An aromatic phenylalanine on a strand of the C2 domain-containing protein from Caulochytrium protostelioides lay at the centre of the site addressed by this 64-residue minibinder. The structures and binding outcomes described here were computed, and no affinity measurement supports them.

Target sequence: MRGVLNVKLISASGLTDSDGIGNKSDPYVRLSVDSNQYQQSTTKSGTLNPVFNETFQFFLNGDQHVLYVECKDKDLIHDDKLGKGKLDIRELFSRPGQEVDYVVELKRHIIRSGGRVNVRIQFLPQY

Starting binder sequence: DEPKATFNLSPEGKRVVLPLVREAIELARRRGEPDNLRLLIRNYARIAGDPAGERYAREQLARQ

Predicted starting complex, target first:
């Protein structure tokens, strides 16, 4: 489905400390619909429950069916993965213009939970 | 700091996407969504990546 996908990144919660020492992370979120489009939030210092309220726009040419979400911990040397998840966005194609809230579950390793990301998404079709 | 955006669209991909962005700009203008409108205009210039796209974006900002 061709159109614009508006994604409001509201917050994340239940994030795990990347090194397990009890220090809080400096999380940011990367969002993508394909290998040609990704966007990255600001970094929120010292929290495992960041609030973003940041809006991102993705442009769909008909091939994109999934929003990919990855949360990372900003480091001076190397950023560490906190978790990744995905959301099937195809139901929005039958609800043009509607804002829908989703909770995207994150996985840190294959089966370990990495918390959740709260998003509000709207699809604006071209015809 | 500011949220970052990356667009690696082919010329064909740009031909499909840029008209979509133009229509989204008009819709945001009619709805009175100035923050959404500014972001759409900026993204148009980023996707187009040429002087014509920059001129279009500048003209759209000047209409408000």
């Amino acid at each position: 489905m061709r159109g614009v996908l508006n994604v409001k990144l509201i917050s994340a919660s239940g994030l795990t400390d990347s090194d397990g020492i009890g220090n809080k992370s400096d999380p940011y979120v990367r969002l993508s619909v394909d290998s040609n489009q990704y966007q990255q939030s600001t970094t929120k210092s010292g929290t495992l429950n960041p609030v973003f309220n940041e809006t991102f726009q993705f442009f769909l040419n008909g091939d994109q069916h999934v929003l990919y979400v990855e949360c990372k911990d900003k480091d001076l040397i190397h950023d560490d993965k906190l978790g990744k998840g995905k959301l099937d966005i195809r139901e929005l194609f039958s609800r043009p213009g509607q804002e829908v809230d989703y909770v995207v579950e994150l996985k840190r390793h294959i089966i370990r939970s990495g918390g959740r990301v709260n998003v509000r998404i709207q699809f604006l079709p071209q015809y | 700091d500011e949220p970052k955006a990356t667009f690696n669209l082919s010329p064909e991909g740009k031909r499909v996407v840029l008209p979509l962005v133009r229509e989204a700009i008009e819709l945001a203008r009619r709805r009175g969504e100035p923050d959404n409108l500014r972001l759409l205009i900026r993204n148009y210039a980023r996707i187009a990546g040429d002087p014509a796209g920059e001129r279009y974006a500048r003209e759209q900002l000047a209409r408000q």

That phenylalanine, target F59, was surrounded by binder F7, V17, V21, L40, N43 and I47, drawn from the first strand and two helices. Beside this cluster, the backbone of binder K4, T6 and N8 paired with target Q40, Y38 and N36. Every swap below refers to the binder, and each variant was compared with the working design, the best obtained up to that point.

## Variant 1: the first loop and strand

With E2→D + F7→M, binding was predicted to be much poorer. Binder E2 had only grazed target T42, whereas F7 had rested against target Q37 and F59. The variant could not be placed reliably. Exchanging a rigid ring for a flexible chain was the likelier cause, although the swaps were not separated.

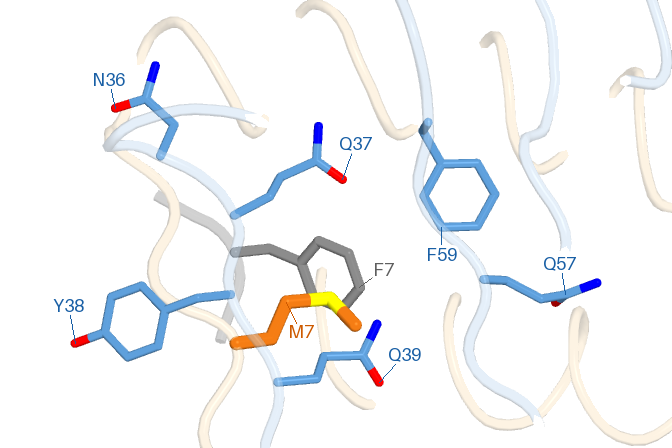
F7→M near target Q37 and F59, with the old side chain in gray, the new one in orange and target residues in blue. Here and below, any dashes link polar atoms that lie close in one sampled model; the discussion ignores those that don't recur across predictions.

## Variant 2: both interface helices

For the modelled complex, L20→I + N36→Q was a strongly affinity-enhancing change. On the first helix, isoleucine kept leucine's contact with target R2 and met G3 instead of Q126, against which binder E23 now packed. On the second, glutamine hydrogen-bonded to target N6 and Q122, where the shorter asparagine had bonded to Q57. Its extra reach may have helped, but the credit belonged to the pair, which entered the working design.

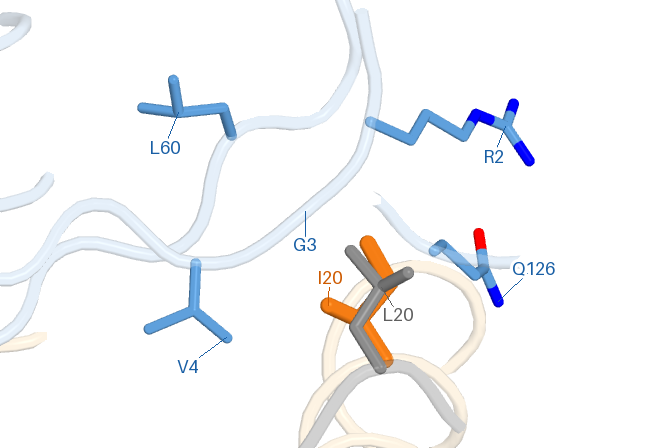
L20→I beside target R2, G3 and Q126.

## Variant 3: the strand and first helix

In the F7→Y + I20→L + E23→L variant, predicted binding was far weaker than in the working design. Tyrosine left target Q37 and F59 to hydrogen-bond with Q39, and leucine at position 20 moved from target R2 and G3 to F59 and N61. Leucine at position 23 could not make glutamate's hydrogen bonds to target Q126 and the Y127 backbone. Any of the three could have contributed.

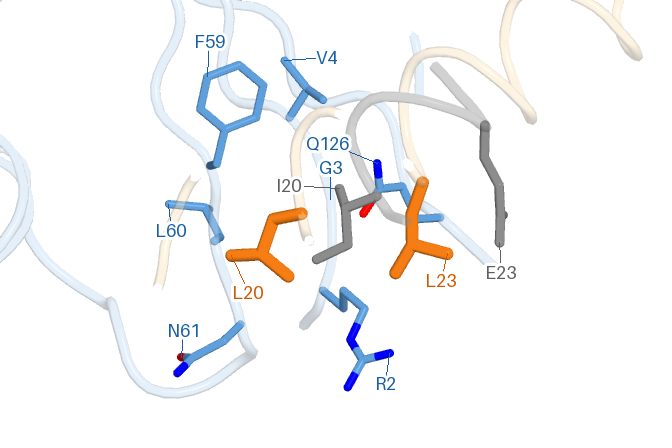
I20→L and E23→L near target R2, F59, N61 and Q126.

## Variant 4: position 39

If L39→V was made, binding was expected to be much poorer. Leucine on the second helix had spanned target T55 and Q57, but the shorter valine reached only Q57. Binder Q36 also lost its bond to target N6, and I20 left target R2 and G3. The leucine apparently helped to seat both helices.

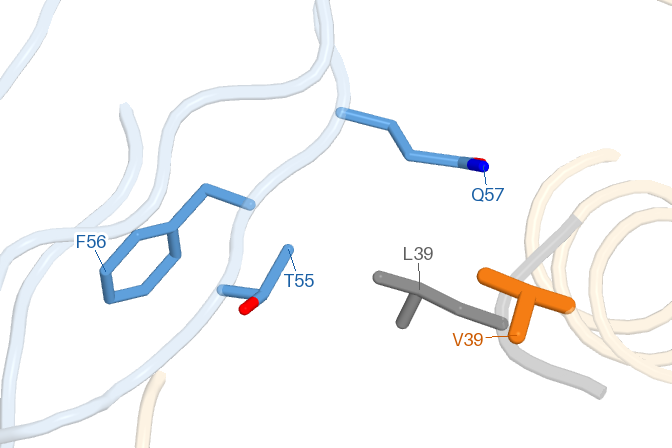
L39→V beside target T55 and Q57.

## Variant 5: positions 6 and 20

T6→H + I20→F sharply reduced the computed affinity. Histidine retained the backbone pairing with target Y38 and added packing and a hydrogen bond there, while phenylalanine spread beyond target R2 and G3 to F59 and Q126. However, binder V17 lost target F59 and binder Q36 lost target Q122, suggesting that the new contacts displaced more useful ones.

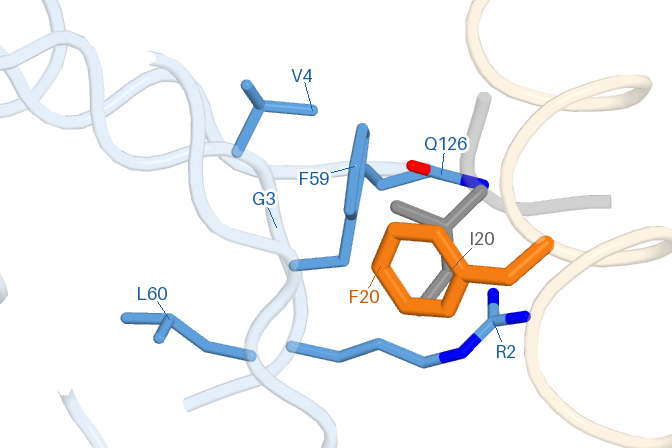
I20→F among target R2, G3, F59 and Q126.

## Variant 6: position 5

The A5→L variant was predicted to bind more weakly than the working design. Alanine had scarcely met target Y38 and Q39, whereas leucine packed against Q39 and F56. Its neighbours gave ground: T6 lost its backbone bond to target Y38, and F7 left target Q37. The added bulk probably disturbed the strand pairing.

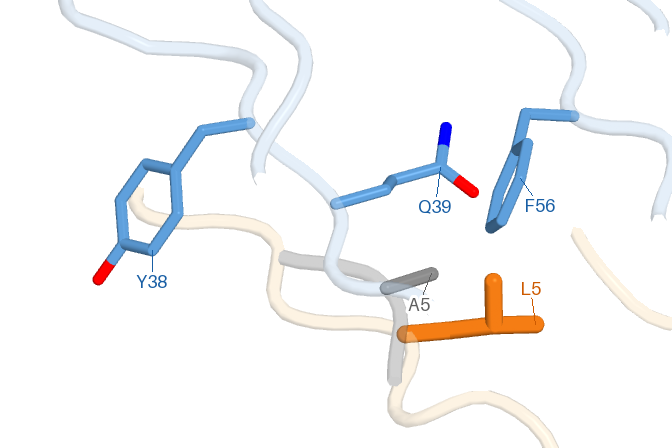
A5→L near target Y38, Q39 and F56.

## Variant 7: position 21

With V21→I, binding was likely to be better. Both residues packed from the first helix against target F59, and isoleucine's additional carbon plausibly filled the space beside the ring more closely. Binder V16 gained target N61, although I20 lost target R2 and L40 lost target F59. The swap was carried forward.

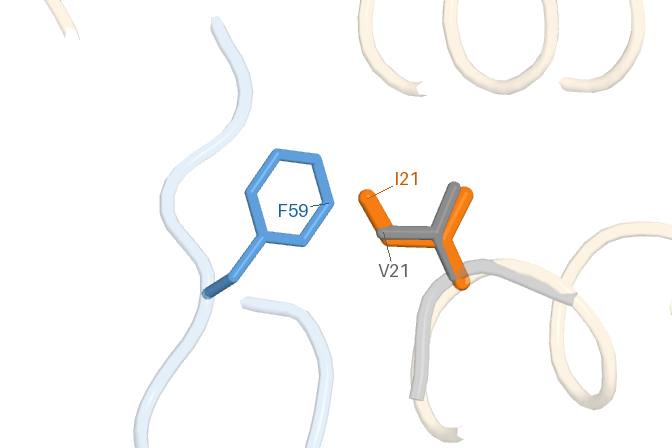
V21→I against target F59.

## Variant 8: position 7

In the modelled complex, F7→K was a strongly affinity-reducing change. Lysine abandoned target Q37 and F59 for Y38, and the backbone bond from binder T6 to that tyrosine disappeared. Binder D1 and P3 also lost contacts with target T43 and T42. A charged, flexible chain seemed a poor substitute for a ring at the edge of the hydrophobic cluster.

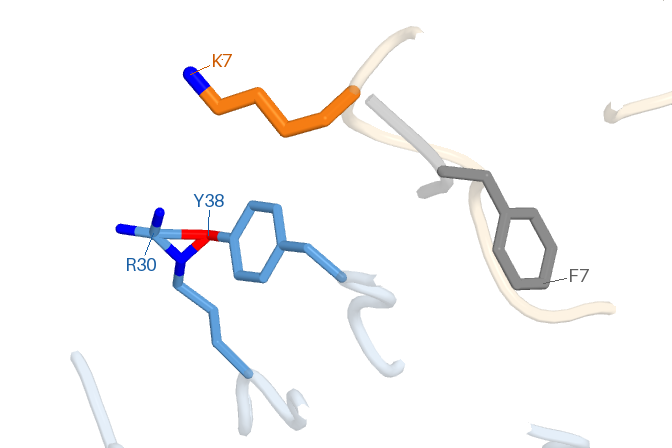
F7→K near target R30 and Y38, with the old binder superimposed on the new pose.

## Variant 9: position 46

In the R46→L variant, computed binding was much weaker than in the working design. Neither residue at this second-helix position touched the target consistently, yet the binder shifted, and K4 lost its backbone pairing with target Q40. Direct contacts did not explain the shift.

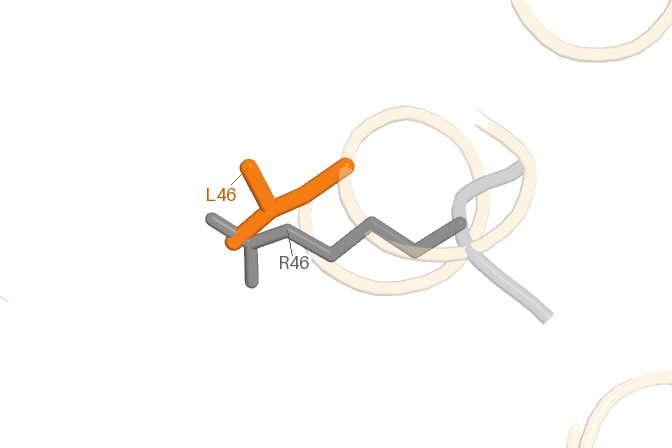
R46→L, with no target residue close enough to be drawn.

## Variant 10: positions 20, 36 and 40

If I20→A + Q36→N + L40→F was made, binding was likely to be far poorer. Binder I20 had touched target G3 and Q126, Q36 had bonded to target N6 and Q122, and L40 had lain against target V4 and Q57. Shortening two of these side chains while enlarging the third left no dependable binding arrangement, so their separate effects remained unknown.

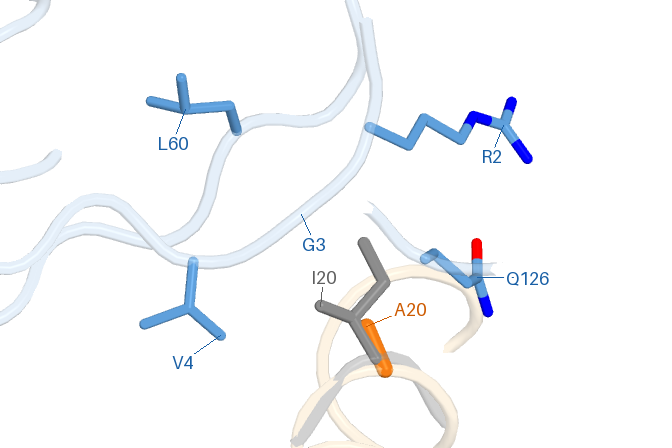
I20→A near target G3 and Q126, with the variant superimposed on the earlier design's pose.

## Variant 11: positions 7 and 20

F7→W + I20→Q lowered the predicted affinity. Tryptophan kept target Q37 and F59 and added Q39, while glutamine exchanged packing on target G3 and Q126 for contact with R2 and hydrogen bonds to Q126 and the L60 backbone. Binder K4 and T6, however, both lost their backbone pairing, which may have outweighed these gains.

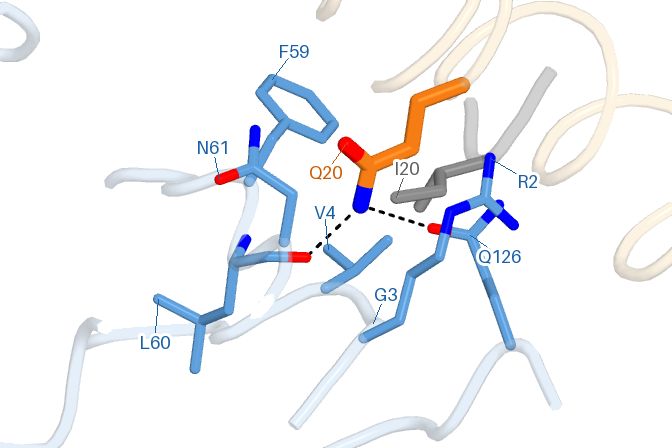
I20→Q near target R2, L60 and Q126.

## Variant 12: positions 3 and 21

The P3→Y + I21→M variant was expected to bind far more weakly than the working design. Proline in the first loop had packed against target T42 and F56, but tyrosine merely brushed target T55. Methionine still met target F59. The binder shifted, with K4 losing its backbone bond to target Q40 and N8 pairing with target Y38, consistent with a slipped strand register.

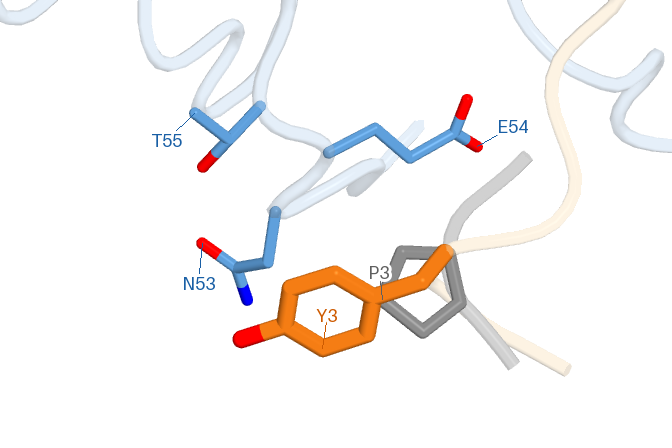
P3→Y near target N53, E54 and T55, with the old binder superimposed on the new pose.

## Variant 13: the strand and helix together

With T6→F + I20→H, predicted binding was much poorer. Phenylalanine packed against target Q39 without threonine's backbone bond to target Y38. Histidine left target G3 for R2, F59 and L60 and hydrogen-bonded to Q126. Binder L39 and L40 lost target T55 and V4, respectively, so the disturbance appeared to reach the second helix.

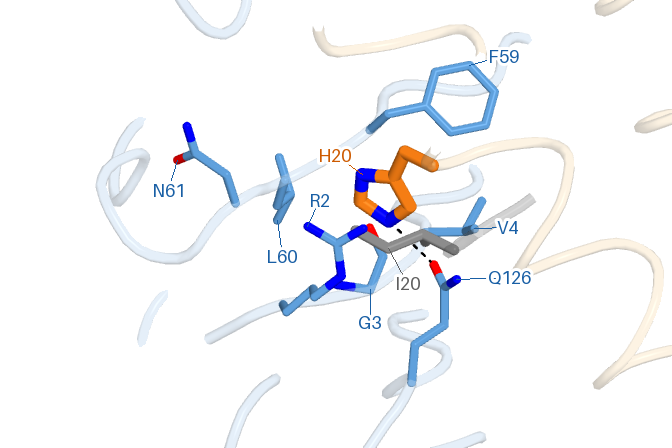
I20→H among target R2, F59, L60 and Q126.

## Variant 14: a ring at position 39

For the computed complex, L39→F was a strongly affinity-reducing change. The ring kept target T55 and Q57 and added F56, but the binder moved, and D1 and K4 lost their hydrogen bonds to the target backbone. Since valine had also fared badly, the position seemed to require a particular size and shape.

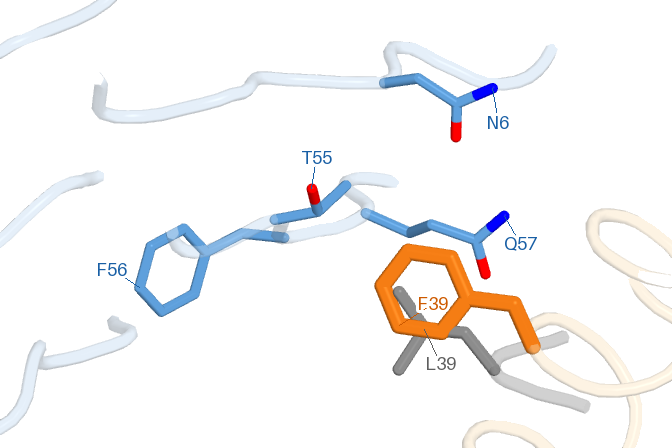
L39→F beside target T55, F56 and Q57.

## Variant 15: a charge at position 39

In the L39→K variant, modelled binding was far weaker than in the working design. Lysine only skimmed target T55 and Q57, where leucine had packed, and a new salt bridge between binder E23 and target R2 did not compensate. All three replacements thus pointed to a close fit for leucine's branched, nonpolar tip.

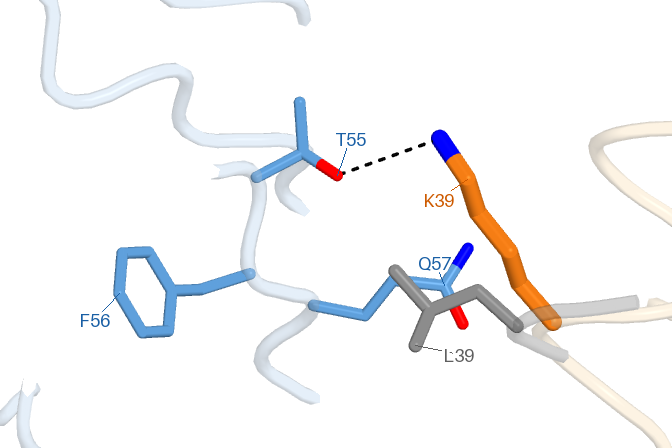
L39→K beside target T55 and Q57.

## Variant 16: positions 21 and 23

If I21→Q + E23→K was made, binding was expected to be much poorer. One swap put a polar amide where isoleucine had met target F59. The other reversed the charge of a residue that had packed against target Q126 and bonded to the Y127 backbone. Either could have been damaging, and no reliable pose emerged.

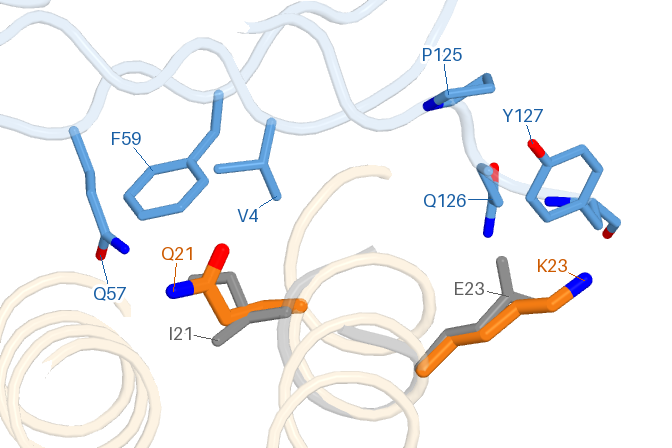
I21→Q and E23→K near target F59, Q126 and Y127, with the variant superimposed on the earlier design's pose.

## Variant 17: all three helices

G13→E + R46→L + L61→A enhanced the predicted affinity. Glycine on the first helix had made no lasting target contact, whereas glutamate hydrogen-bonded to target N36, and binder L27 gained target L124. Positions 46 and 61 lacked stable target contacts before and after. The new bond, or better helix formation without glycine, may have helped, but neither was isolated. All three swaps were retained, including R46→L, whose earlier penalty evidently depended on context.

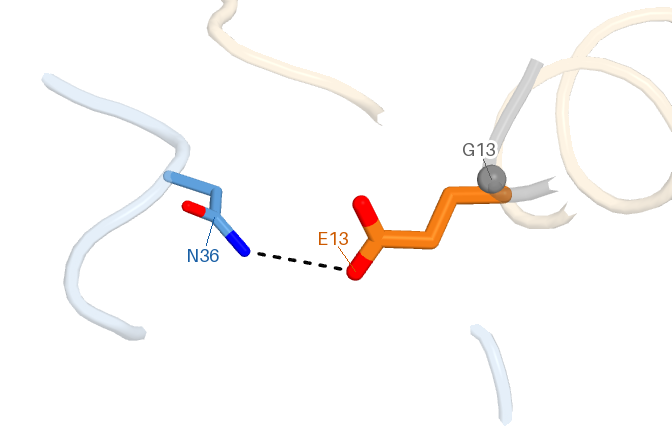
G13→E beside target N36.

## Variant 18: positions 40 and 47

The L40→K + I47→M variant was computed to bind far more weakly than the working design. On the second helix, L40 had packed against target V4, Q57 and F59, and I47 against target F59. No trustworthy placement was found. Burying a charge in this cluster was the more plausible cause, although methionine was not tested alone.

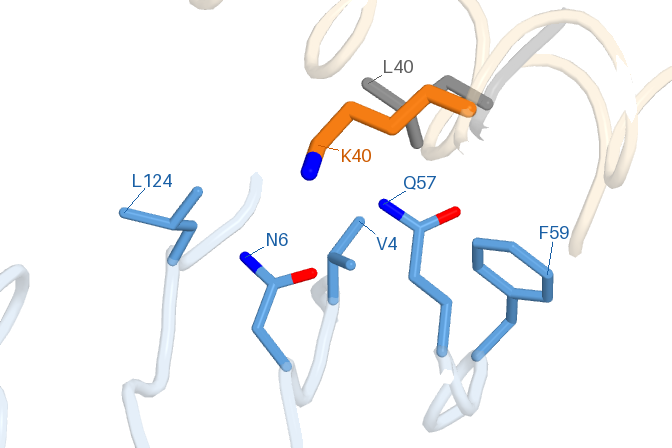
L40→K near target V4, Q57 and F59, with the variant superimposed on the earlier design's pose.

## Variant 19: positions 5, 6 and 36

With A5→S + T6→F + Q36→E, predicted binding was comparable, and the working design was left unchanged. Serine gained a hydrogen bond to target Q39, and phenylalanine this time preserved the pairing and packing with target Y38. Glutamate kept its bond to target N6 but lost glutamine's bonds to Q122 and Q57. Gains and losses may have cancelled.

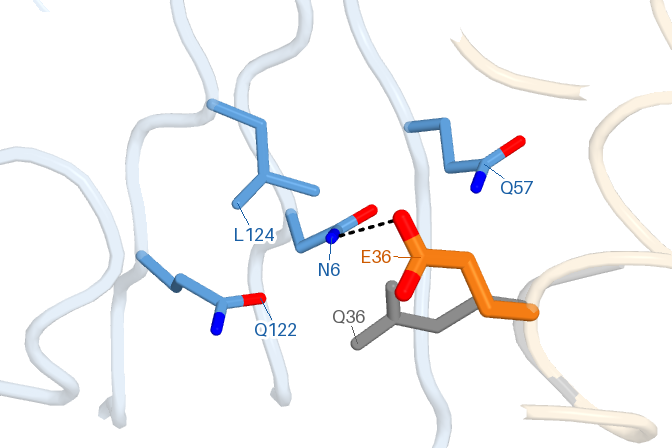
Q36→E near target N6, Q57 and Q122.

## The resulting design

The best design was variant 17, which carried G13→E + L20→I + V21→I + N36→Q + R46→L + L61→A relative to the start. Its interface was modelled with confidence, and it was predicted to bind far better than the starting binder.

Final binder sequence: DEPKATFNLSPEEKRVVLPIIREAIELARRRGEPDQLRLLIRNYALIAGDPAGERYAREQAARQ

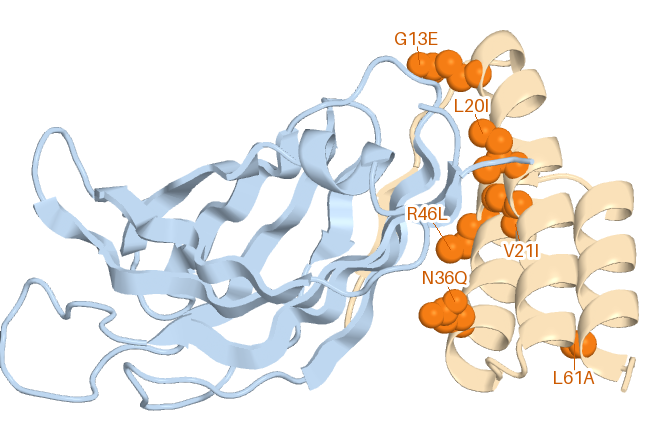
The final complex, with the target in pale blue, the binder in pale orange and side chains that differ from the start as orange spheres.

## What the target favored

The predictions favored a largely nonpolar enclosure of target F59 by binder F7, V17, I21, L40 and I47, completed by N43, which also bonded to target Q57. Single swaps supported isoleucine over valine at position 21, phenylalanine over lysine at position 7, and leucine at position 39 against target T55 and Q57. Isoleucine at position 20 was also favored, though only tested alongside other swaps.

Around this core, the best models kept binder K4, T6 and N8 paired with the target backbone and had a small residue at position 5. Their polar contacts ran from binder E13 to target N36, from E23 to target Q126 and Y127, and from Q36 to target N6 and Q122, although none was tested in isolation. The predictions argued against charges in the hydrophobic cluster, against resizing L39, and against bulky side chains that added contacts at the expense of strand pairing or helix seating.